# Nanobody mutations against a HigA2-like helix-turn-helix protein

A loop phenylalanine was the only large, nonpolar aromatic residue at the chosen site on the target, a HigA2-like helix-turn-helix domain-containing protein. Beside it lay a helical surface of alanine, leucine and methionine, bordered by polar and charged residues. The binder was a 113-residue nanobody. All structures and outcomes here reflect a structure prediction model's view of the interface, and none was measured in the laboratory.

Target sequence: MIIEESTGNVYDDIHSNDADEMLIKAQLAAKIGDVIKRRRLTQVKVAELTGLPQPKVSAMLKGQFRGISESKMLECLAKLGRDVRIVVGPARPRSTPGHVALEING

Starting nanobody: QVQLQESGGGLVQAGGSLRLSCAASGNISSSDPMGWYRQAPGKEREFVAAIISADGTVYADSVKGRFTISRDNAKNTVYLQMNSLKPEDTAVYYCASLNGKYWGQGTQVTVSS

The predicted pose of the binder on its target:
Amino acid sequence: MIIEESTGNVYDDIHSNDADEMLIKAQLAAKIGDVIKRRRLTQVKVAELTGLPQPKVSAMLKGQFRGISESKMLECLAKLGRDVRIVVGPARPRSTPGHVALEING
Amino acid sequence: QVQLQESGGGLVQAGGSLRLSCAASGNISSSDPMGWYRQAPGKEREFVAAIISADGTVYADSVKGRFTISRDNAKNTVYLQMNSLKPEDTAVYYCASLNGKYWGQGTQVTVSS
Repeated sequence: MIIEESTGNVYDDIHSNDADEMLIKAQLAAKIGDVIKRRRLTQVKVAELTGLPQPKVSAMLKGQFRGISESKMLECLAKLGRDVRIVVGPARPRSTPGHVALEING
Repeated sequence: QVQLQESGGGLVQAGGSLRLSCAASGNISSSDPMGWYRQAPGKEREFVAAIISADGTVYADSVKGRFTISRDNAKNTVYLQMNSLKPEDTAVYYCASLNGKYWGQGTQVTVSS
């Protein structure tokens, strides 16, 4: 198991522009919804498992997730039984900033 | 694999409307999350809109109220209806499949004053 390093508010904002943040959050929200559907969980049960209040779960699945940190969404996936692994790639050779991306494998 | 093909771009006057289409082919589900992004010359790529579930949509603040993302499952196609277009909306618009990290080749939208 790989332990997530993004904790606290500083780590919740691991990218520098709105497009990358919205892409990752949209991917996470969609995957959370897919897991909920595959497991046939009610939103009440999801709130119990994840610790997110039921209204926040509902809003997130409808696309209202800008106020939910990426770290909280990753935590939700973990509490719903999905392994999350964070991999830091090799250094870029030209002092170019690295790219942060999410890869969904199941 | 998944292939995405955008269409519907073009030249339009400010205040006008365009409808972009993203036809998906290959191994893609009608429930897969899809999105639109855009990139203007010399600028970073910008998120525009995504459809993440049957009734889950999200929009960038800059387009909210003017743009609408929708999906036609029978045609395996995602649309972006763009109303009240502004010169600032000029960009190449890209369709994306958010599960499989697939991107289209883009379609140019140019809004003239």

Residues were numbered sequentially along each chain, without an antibody numbering scheme. Each mutant was built from and compared with the parent, the best design up to that point.

Initially, nanobody CDR2 lay against the target's L61–F65 segment and A26, CDR1 met target A30, and CDR3 met target L23 and Q27. Framework residues Y37 and F47 covered target A19, M22 and L23.

## G56V

What G56V did to predicted binding, relative to the parent, was reduce it. G56, in CDR2, had lightly brushed target L61, K62 and G63, and with valine the model could not place the nanobody reliably. A branched side chain may have crowded this approach, or the loop may have needed backbone angles that glycine adopts most easily.

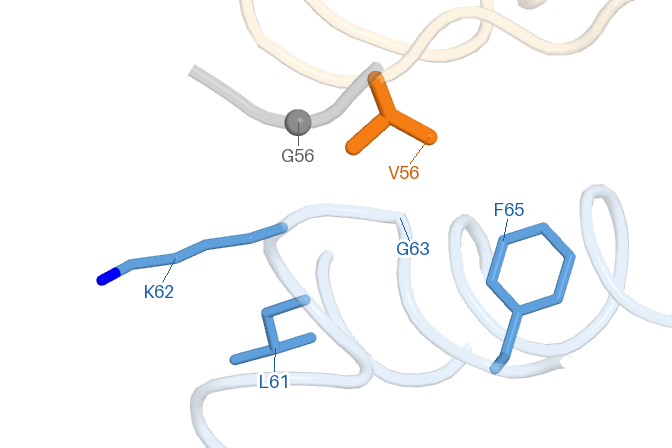
G56V beside target L61, K62, G63 and F65, with the old side chain gray, the new one orange and target residues blue. The close-ups each come from a single predicted structure, whose polar contacts are dashed; the text goes by what most predictions agree on, which may be fewer bonds.

## T57W+L98S

When T57W+L98S was modeled, the complex was destabilized. T57 in CDR2 had formed a backbone-to-backbone hydrogen bond with target K62, while L98 in CDR3 had rested on target L23 and hydrogen-bonded through its backbone to target Q27. The mutant had no dependable pose. Tryptophan added bulk and serine removed nonpolar surface, and either could have been responsible.

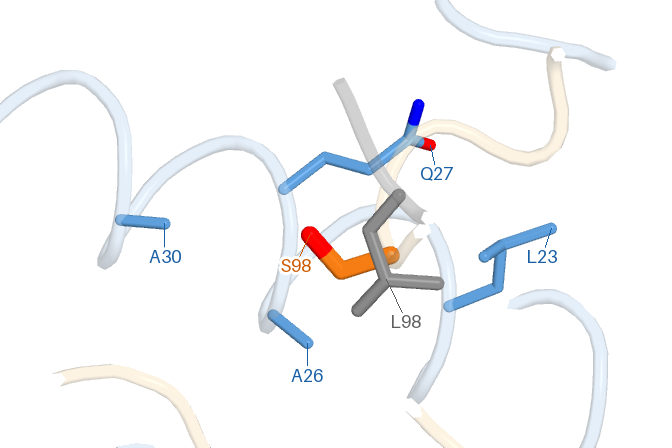
L98S near target L23, A26, Q27 and A30, with the mutant overlaid on the parent's pose.

## S53V+V58Y

According to the model, S53V+V58Y likely diminished binding sharply. In the parent's CDR2, S53 had hydrogen-bonded to the backbone of target L61, and V58 had lain against target G63 and F65. Valine lacks serine's hydroxyl, and tyrosine needs much more room than valine. The mutant's placement was uncertain, and the two effects could not be separated.

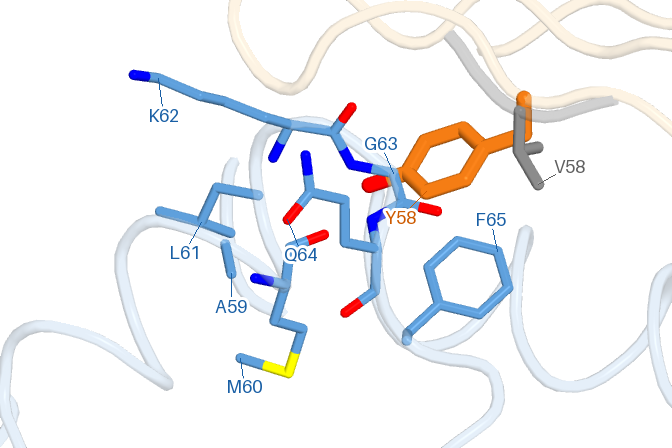
V58Y near target residues A59 to F65, with the mutant overlaid on the parent's pose.

## S53T+G100Q

S53T+G100Q produced tighter predicted binding, and this mutant became the parent. Threonine preserved the CDR2 hydrogen bond to the backbone of target L61 while adding a methyl group. In CDR3, G100 had made no consistent contact, whereas Q100 grazed target L23 and Q27.

Elsewhere, nanobody I52 gained packing against target A30, while nanobody Y37 and V58 lost theirs against target A19 and G63, respectively. CDR2 may have settled more snugly, but neither mutation was tested alone, so the gain belonged to the pair.

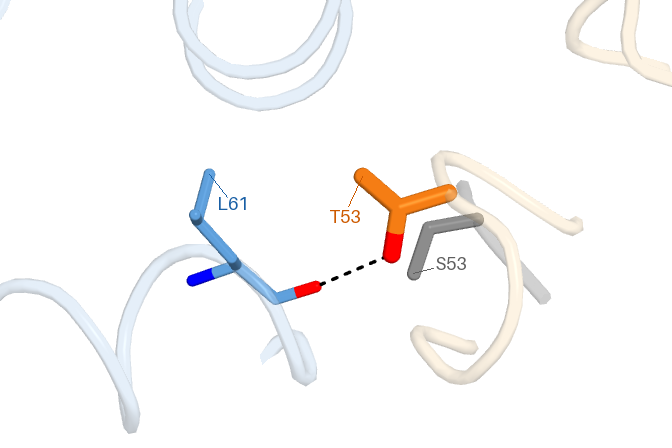
S53T beside target L61.

## I52N+G56M

I52N+G56M, both within CDR2, strongly disfavored binding in the model. I52 had covered target A26 and A30, and G56 had skimmed target L61–G63. No reliable arrangement emerged for the mutant. Asparagine would put an amide against alanine methyl groups that cannot hydrogen-bond to it, and methionine would add a long side chain where there had been none.

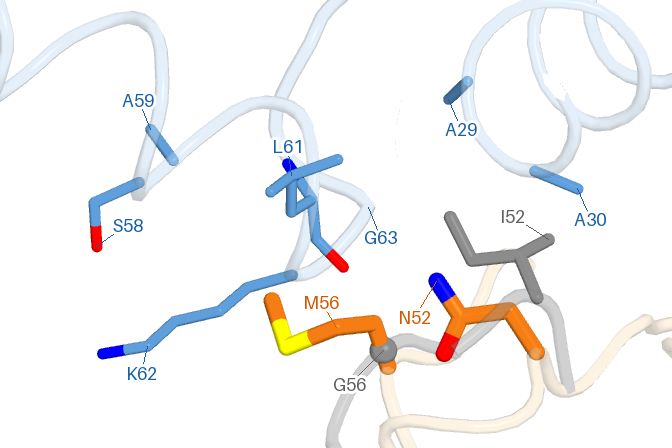
I52N and G56M near target A29, A30, L61, K62 and G63, with the mutant overlaid on the parent's pose.

## I52T+K101Y

The computed outcome for I52T+K101Y was strongly negative for binding. The parent's I52 had packed against target A26 and A30, while K101 in CDR3 had made only slight contact with target I104 and N105. The mutant did not dock convincingly. Threonine is branched like isoleucine but smaller and more polar, a plausible mismatch for the alanines, although K101Y may also have contributed.

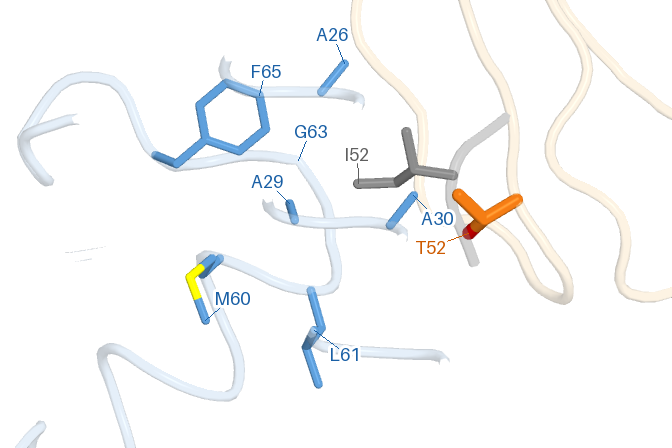
I52T near target A26, A29, A30, L61 and F65, with the mutant overlaid on the parent's pose.

## P33I+D55N

The effect of P33I+D55N on predicted binding was to reduce it greatly. In CDR1, I33 met target A30 as proline had, and in CDR2, N55 kept aspartate's glancing contact with target L61 and K62. Framework F47 lost its packing on target A19. These small differences did not account for so large a drop. Losing proline's rigidity, or a negative charge near target K62, may have mattered.

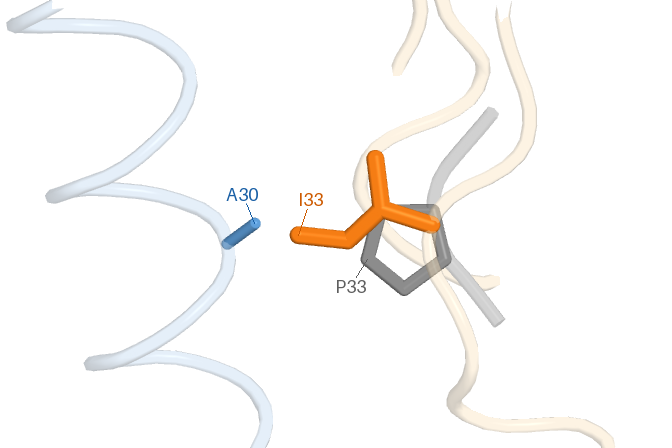
P33I beside target A30.

## I52L+L98Y

When I52L+L98Y was modeled, the complex was severely destabilized and had no well-defined pose. I52 had covered target A26 and A30, and L98 in this parent had packed against target A26 and Q27, with a backbone hydrogen bond to the latter. Both side chains thus converged on one stretch of helix. Differently branched leucine, bulkier tyrosine or both may have spoiled the fit.

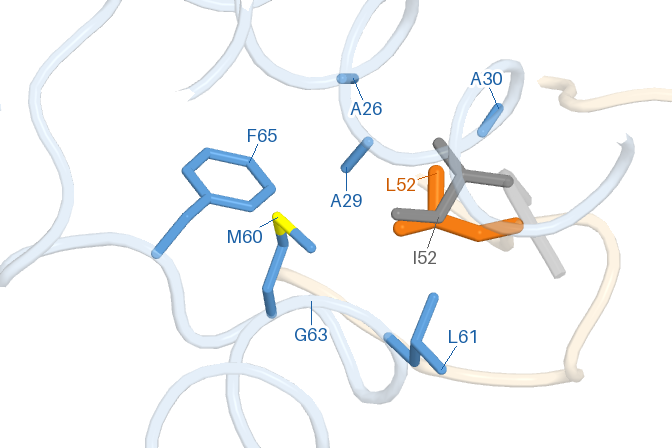
I52L near target A26, A29, A30, L61 and F65.

## I52A

By the model's account, I52A likely diminished binding. Alanine gave up isoleucine's packing on target A26 and A30 and only grazed target F65. The nanobody shifted: its Y37 and F47 lost their packing on target L23 and M22, and its T53 lost the hydrogen bond to target L61.

New contacts, from nanobody V58 to target A19 and nanobody N99 to target Q27, did not compensate. This single mutation suggested that isoleucine's nonpolar bulk helped hold the whole interface in register.

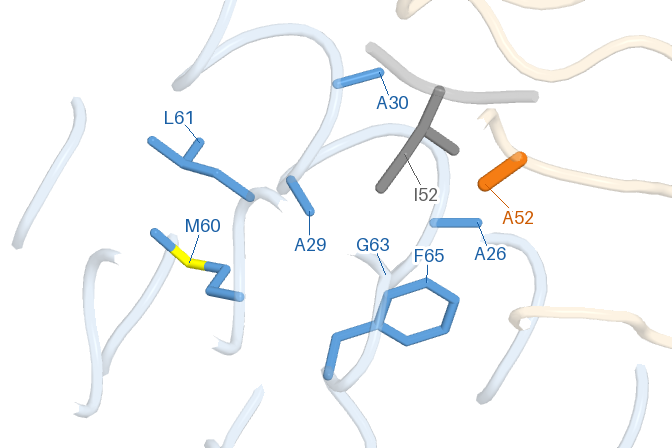
I52A near target A26, A29, A30, L61 and F65.

## S31T

S31T produced weaker predicted binding. S31, in CDR1, had lightly touched target K37, and threonine brushed both target K37 and D34. These peripheral contacts offered no clear explanation for the loss.

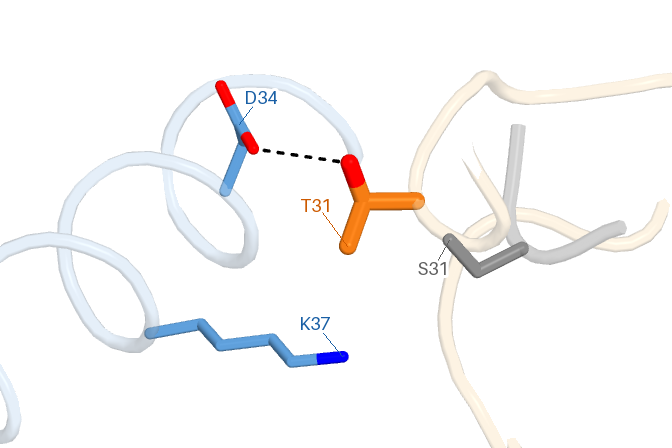
S31T beside target D34 and K37.

## P33L

P33L, within CDR1, disfavored binding in the model. Leucine rested against target A30 just as proline had, so the contacts left the result unexplained. As with the earlier mutant containing P33I, a larger aliphatic residue brought no benefit, perhaps because proline's compact ring also restrained the nanobody backbone.

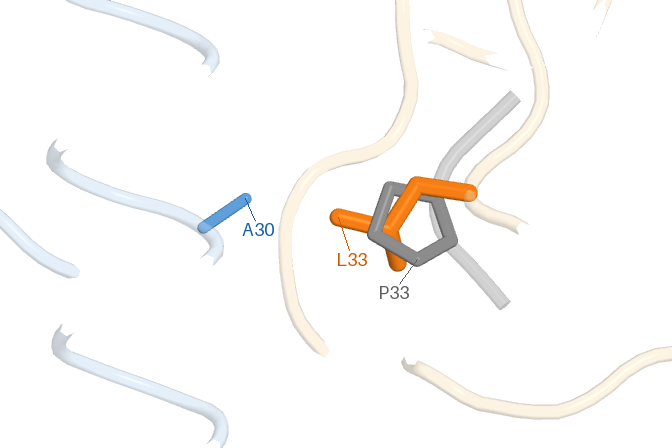
P33L beside target A30.

## G56A

The computed outcome for G56A was negative for binding. Where glycine had skimmed target L61, K62 and G63, alanine packed against target K62, but the nanobody adopted a different pose. Even one methyl group appeared incompatible with the parent's arrangement of CDR2.

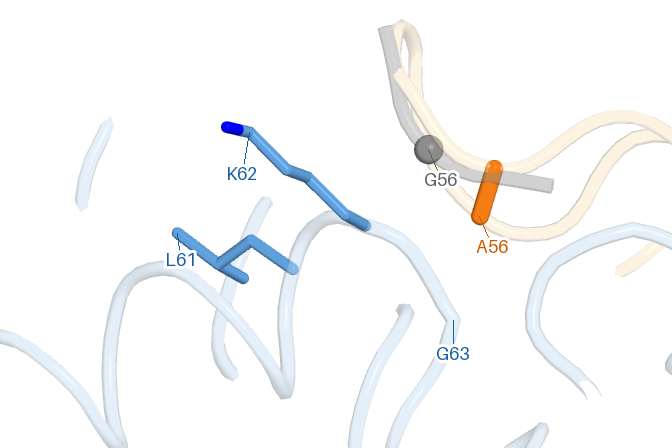
G56A beside target L61, K62 and G63.

## N99D

What N99D did to predicted binding was improve it, and the mutation was carried forward alongside S53T+G100Q. This CDR3 residue made only slight contact with target Q27 both before and after, so direct contacts did not explain the gain. Aspartate is almost the same shape as asparagine, which suggested an effect of its charge or of local loop conformation.

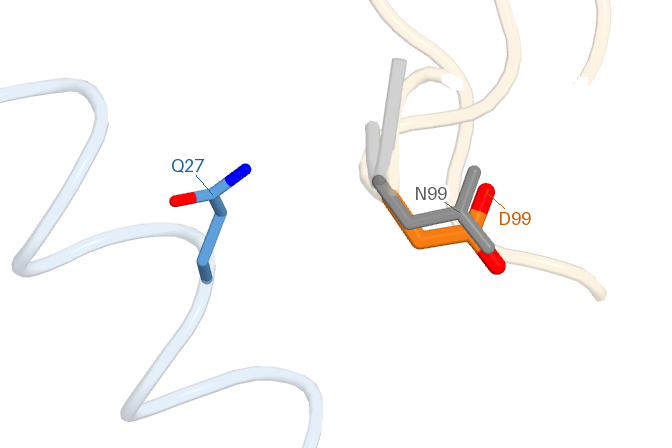
N99D beside target Q27.

## G56N+D99S

When G56N+D99S was modeled, the complex was greatly destabilized and took a different pose. In CDR2, position 56 left target L61–G63 and grazed target M22 instead. In CDR3, S99 packed against target A30 and K31, whereas aspartate had brushed target Q27. The rearrangement recalled G56A, although removal of the recently gained aspartate could also have contributed.

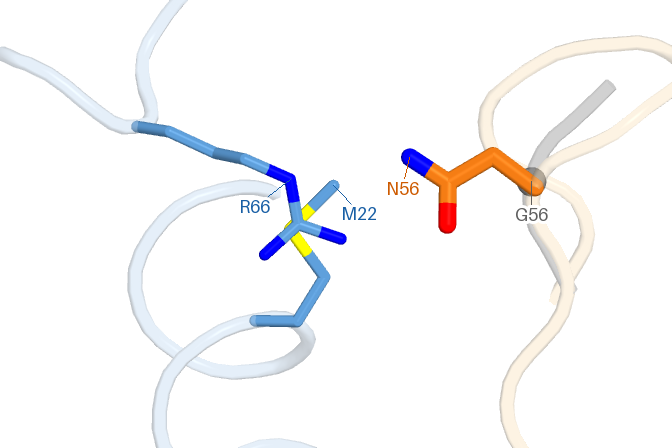
G56N near target M22 and R66, with the parent overlaid on the mutant's pose.

## T53R

According to the model, T53R likely diminished binding substantially. In this parent, T53 had both packed against target L61 and hydrogen-bonded to its backbone. Arginine instead formed a salt bridge with target D20 in a shifted pose. The long, charged side chain probably could not occupy threonine's place, and the new ion pair did not make up for the change.

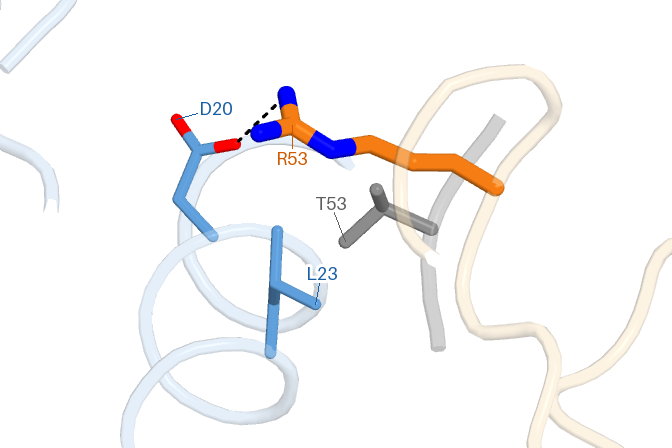
T53R near target D20 and L23, with the parent overlaid on the mutant's pose.

## T57I+Q100S

T57I+Q100S produced much weaker predicted binding. In CDR2, the backbone hydrogen bond from position 57 to target K62 gave way to faint contacts with target K62 and G63. In CDR3, serine lost glutamine's light contact with target L23 and Q27.

The pose shifted, and framework F47 and D61 lost their packing on target L23 and D18, respectively. Side-chain changes had evidently disturbed a main-chain bond, but which mutation did so was unresolved.

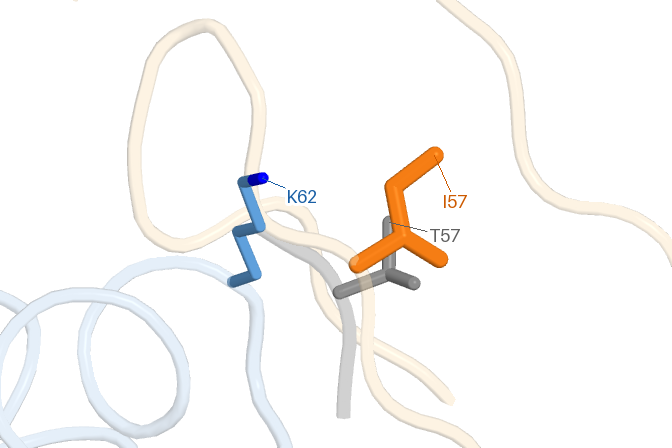
T57I beside target K62.

## G56L

G56L, within CDR2, strongly disfavored binding in the model. Glycine's close pass by target L61–G63 was replaced by no trustworthy placement at all. Together with G56A and G56V, this suggested that the position tolerated no added bulk or required glycine's backbone freedom.

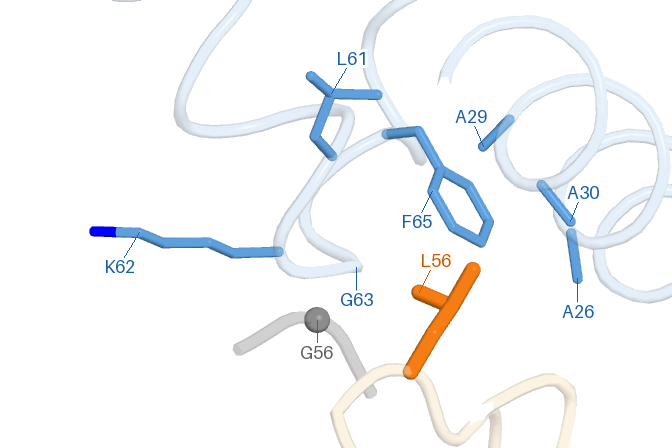
G56L near target A26, A29, A30, L61, K62, G63 and F65.

## V58F

The computed outcome for V58F was strongly negative for binding. In this parent's CDR2, V58 had nestled among target M22, A26 and F65, and with phenylalanine the model found no dependable pose. The ring probably exceeded the space available, an interpretation that also fitted the earlier mutant containing V58Y.

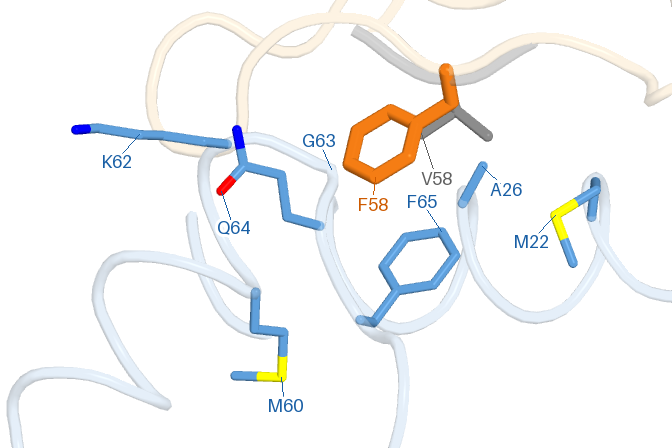
V58F near target M22, A26, M60, G63 and F65, with the mutant overlaid on the parent's pose.

## The resulting design

The best design carried S53T+N99D+G100Q. Its predicted binding was far better than that of the starting nanobody, although the modeled interface was only moderately confident.

Final nanobody: QVQLQESGGGLVQAGGSLRLSCAASGNISSSDPMGWYRQAPGKEREFVAAIITADGTVYADSVKGRFTISRDNAKNTVYLQMNSLKPEDTAVYYCASLDQKYWGQGTQVTVSS

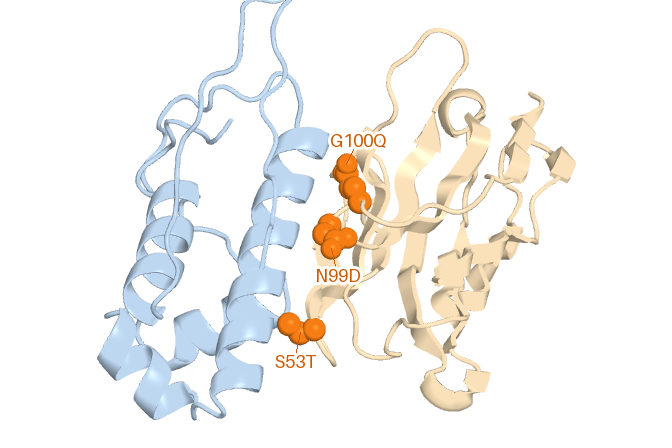
The whole final complex, with the target pale blue, the nanobody pale orange and side chains that differ from the start as orange spheres.

## What the predictions favored at this site

The predictions favored closely fitting aliphatic side chains over the target's nonpolar helix face: nanobody I52 on target A26 and A30, V58 among target M22, A26 and F65, and P33 on target A30. Nanobody L98, mutated only in pairs, covered target A26 and Q27 and hydrogen-bonded to the latter through its backbone. Framework Y37, F47 and A60 extended the packing across target A19, M22 and L23, and framework D61 met target D18 despite their like charges. These framework positions were not varied.

Along the target's L61–G63 segment, the predictions favored a small hydroxyl-bearing residue at nanobody position 53, glycine at 56, and T57 with its backbone bond to target K62 intact. At the edges, they preferred nanobody S31 and D99, with Q100 supported only together with T53.

The changes to avoid in the nanobody were any side chain at 56, aromatic rings at 58, arginine at 53, larger aliphatic residues at 33 and loss of nonpolar bulk at 52. New contacts gained by moving the nanobody never improved predicted binding, whereas small changes that preserved its pose sometimes did.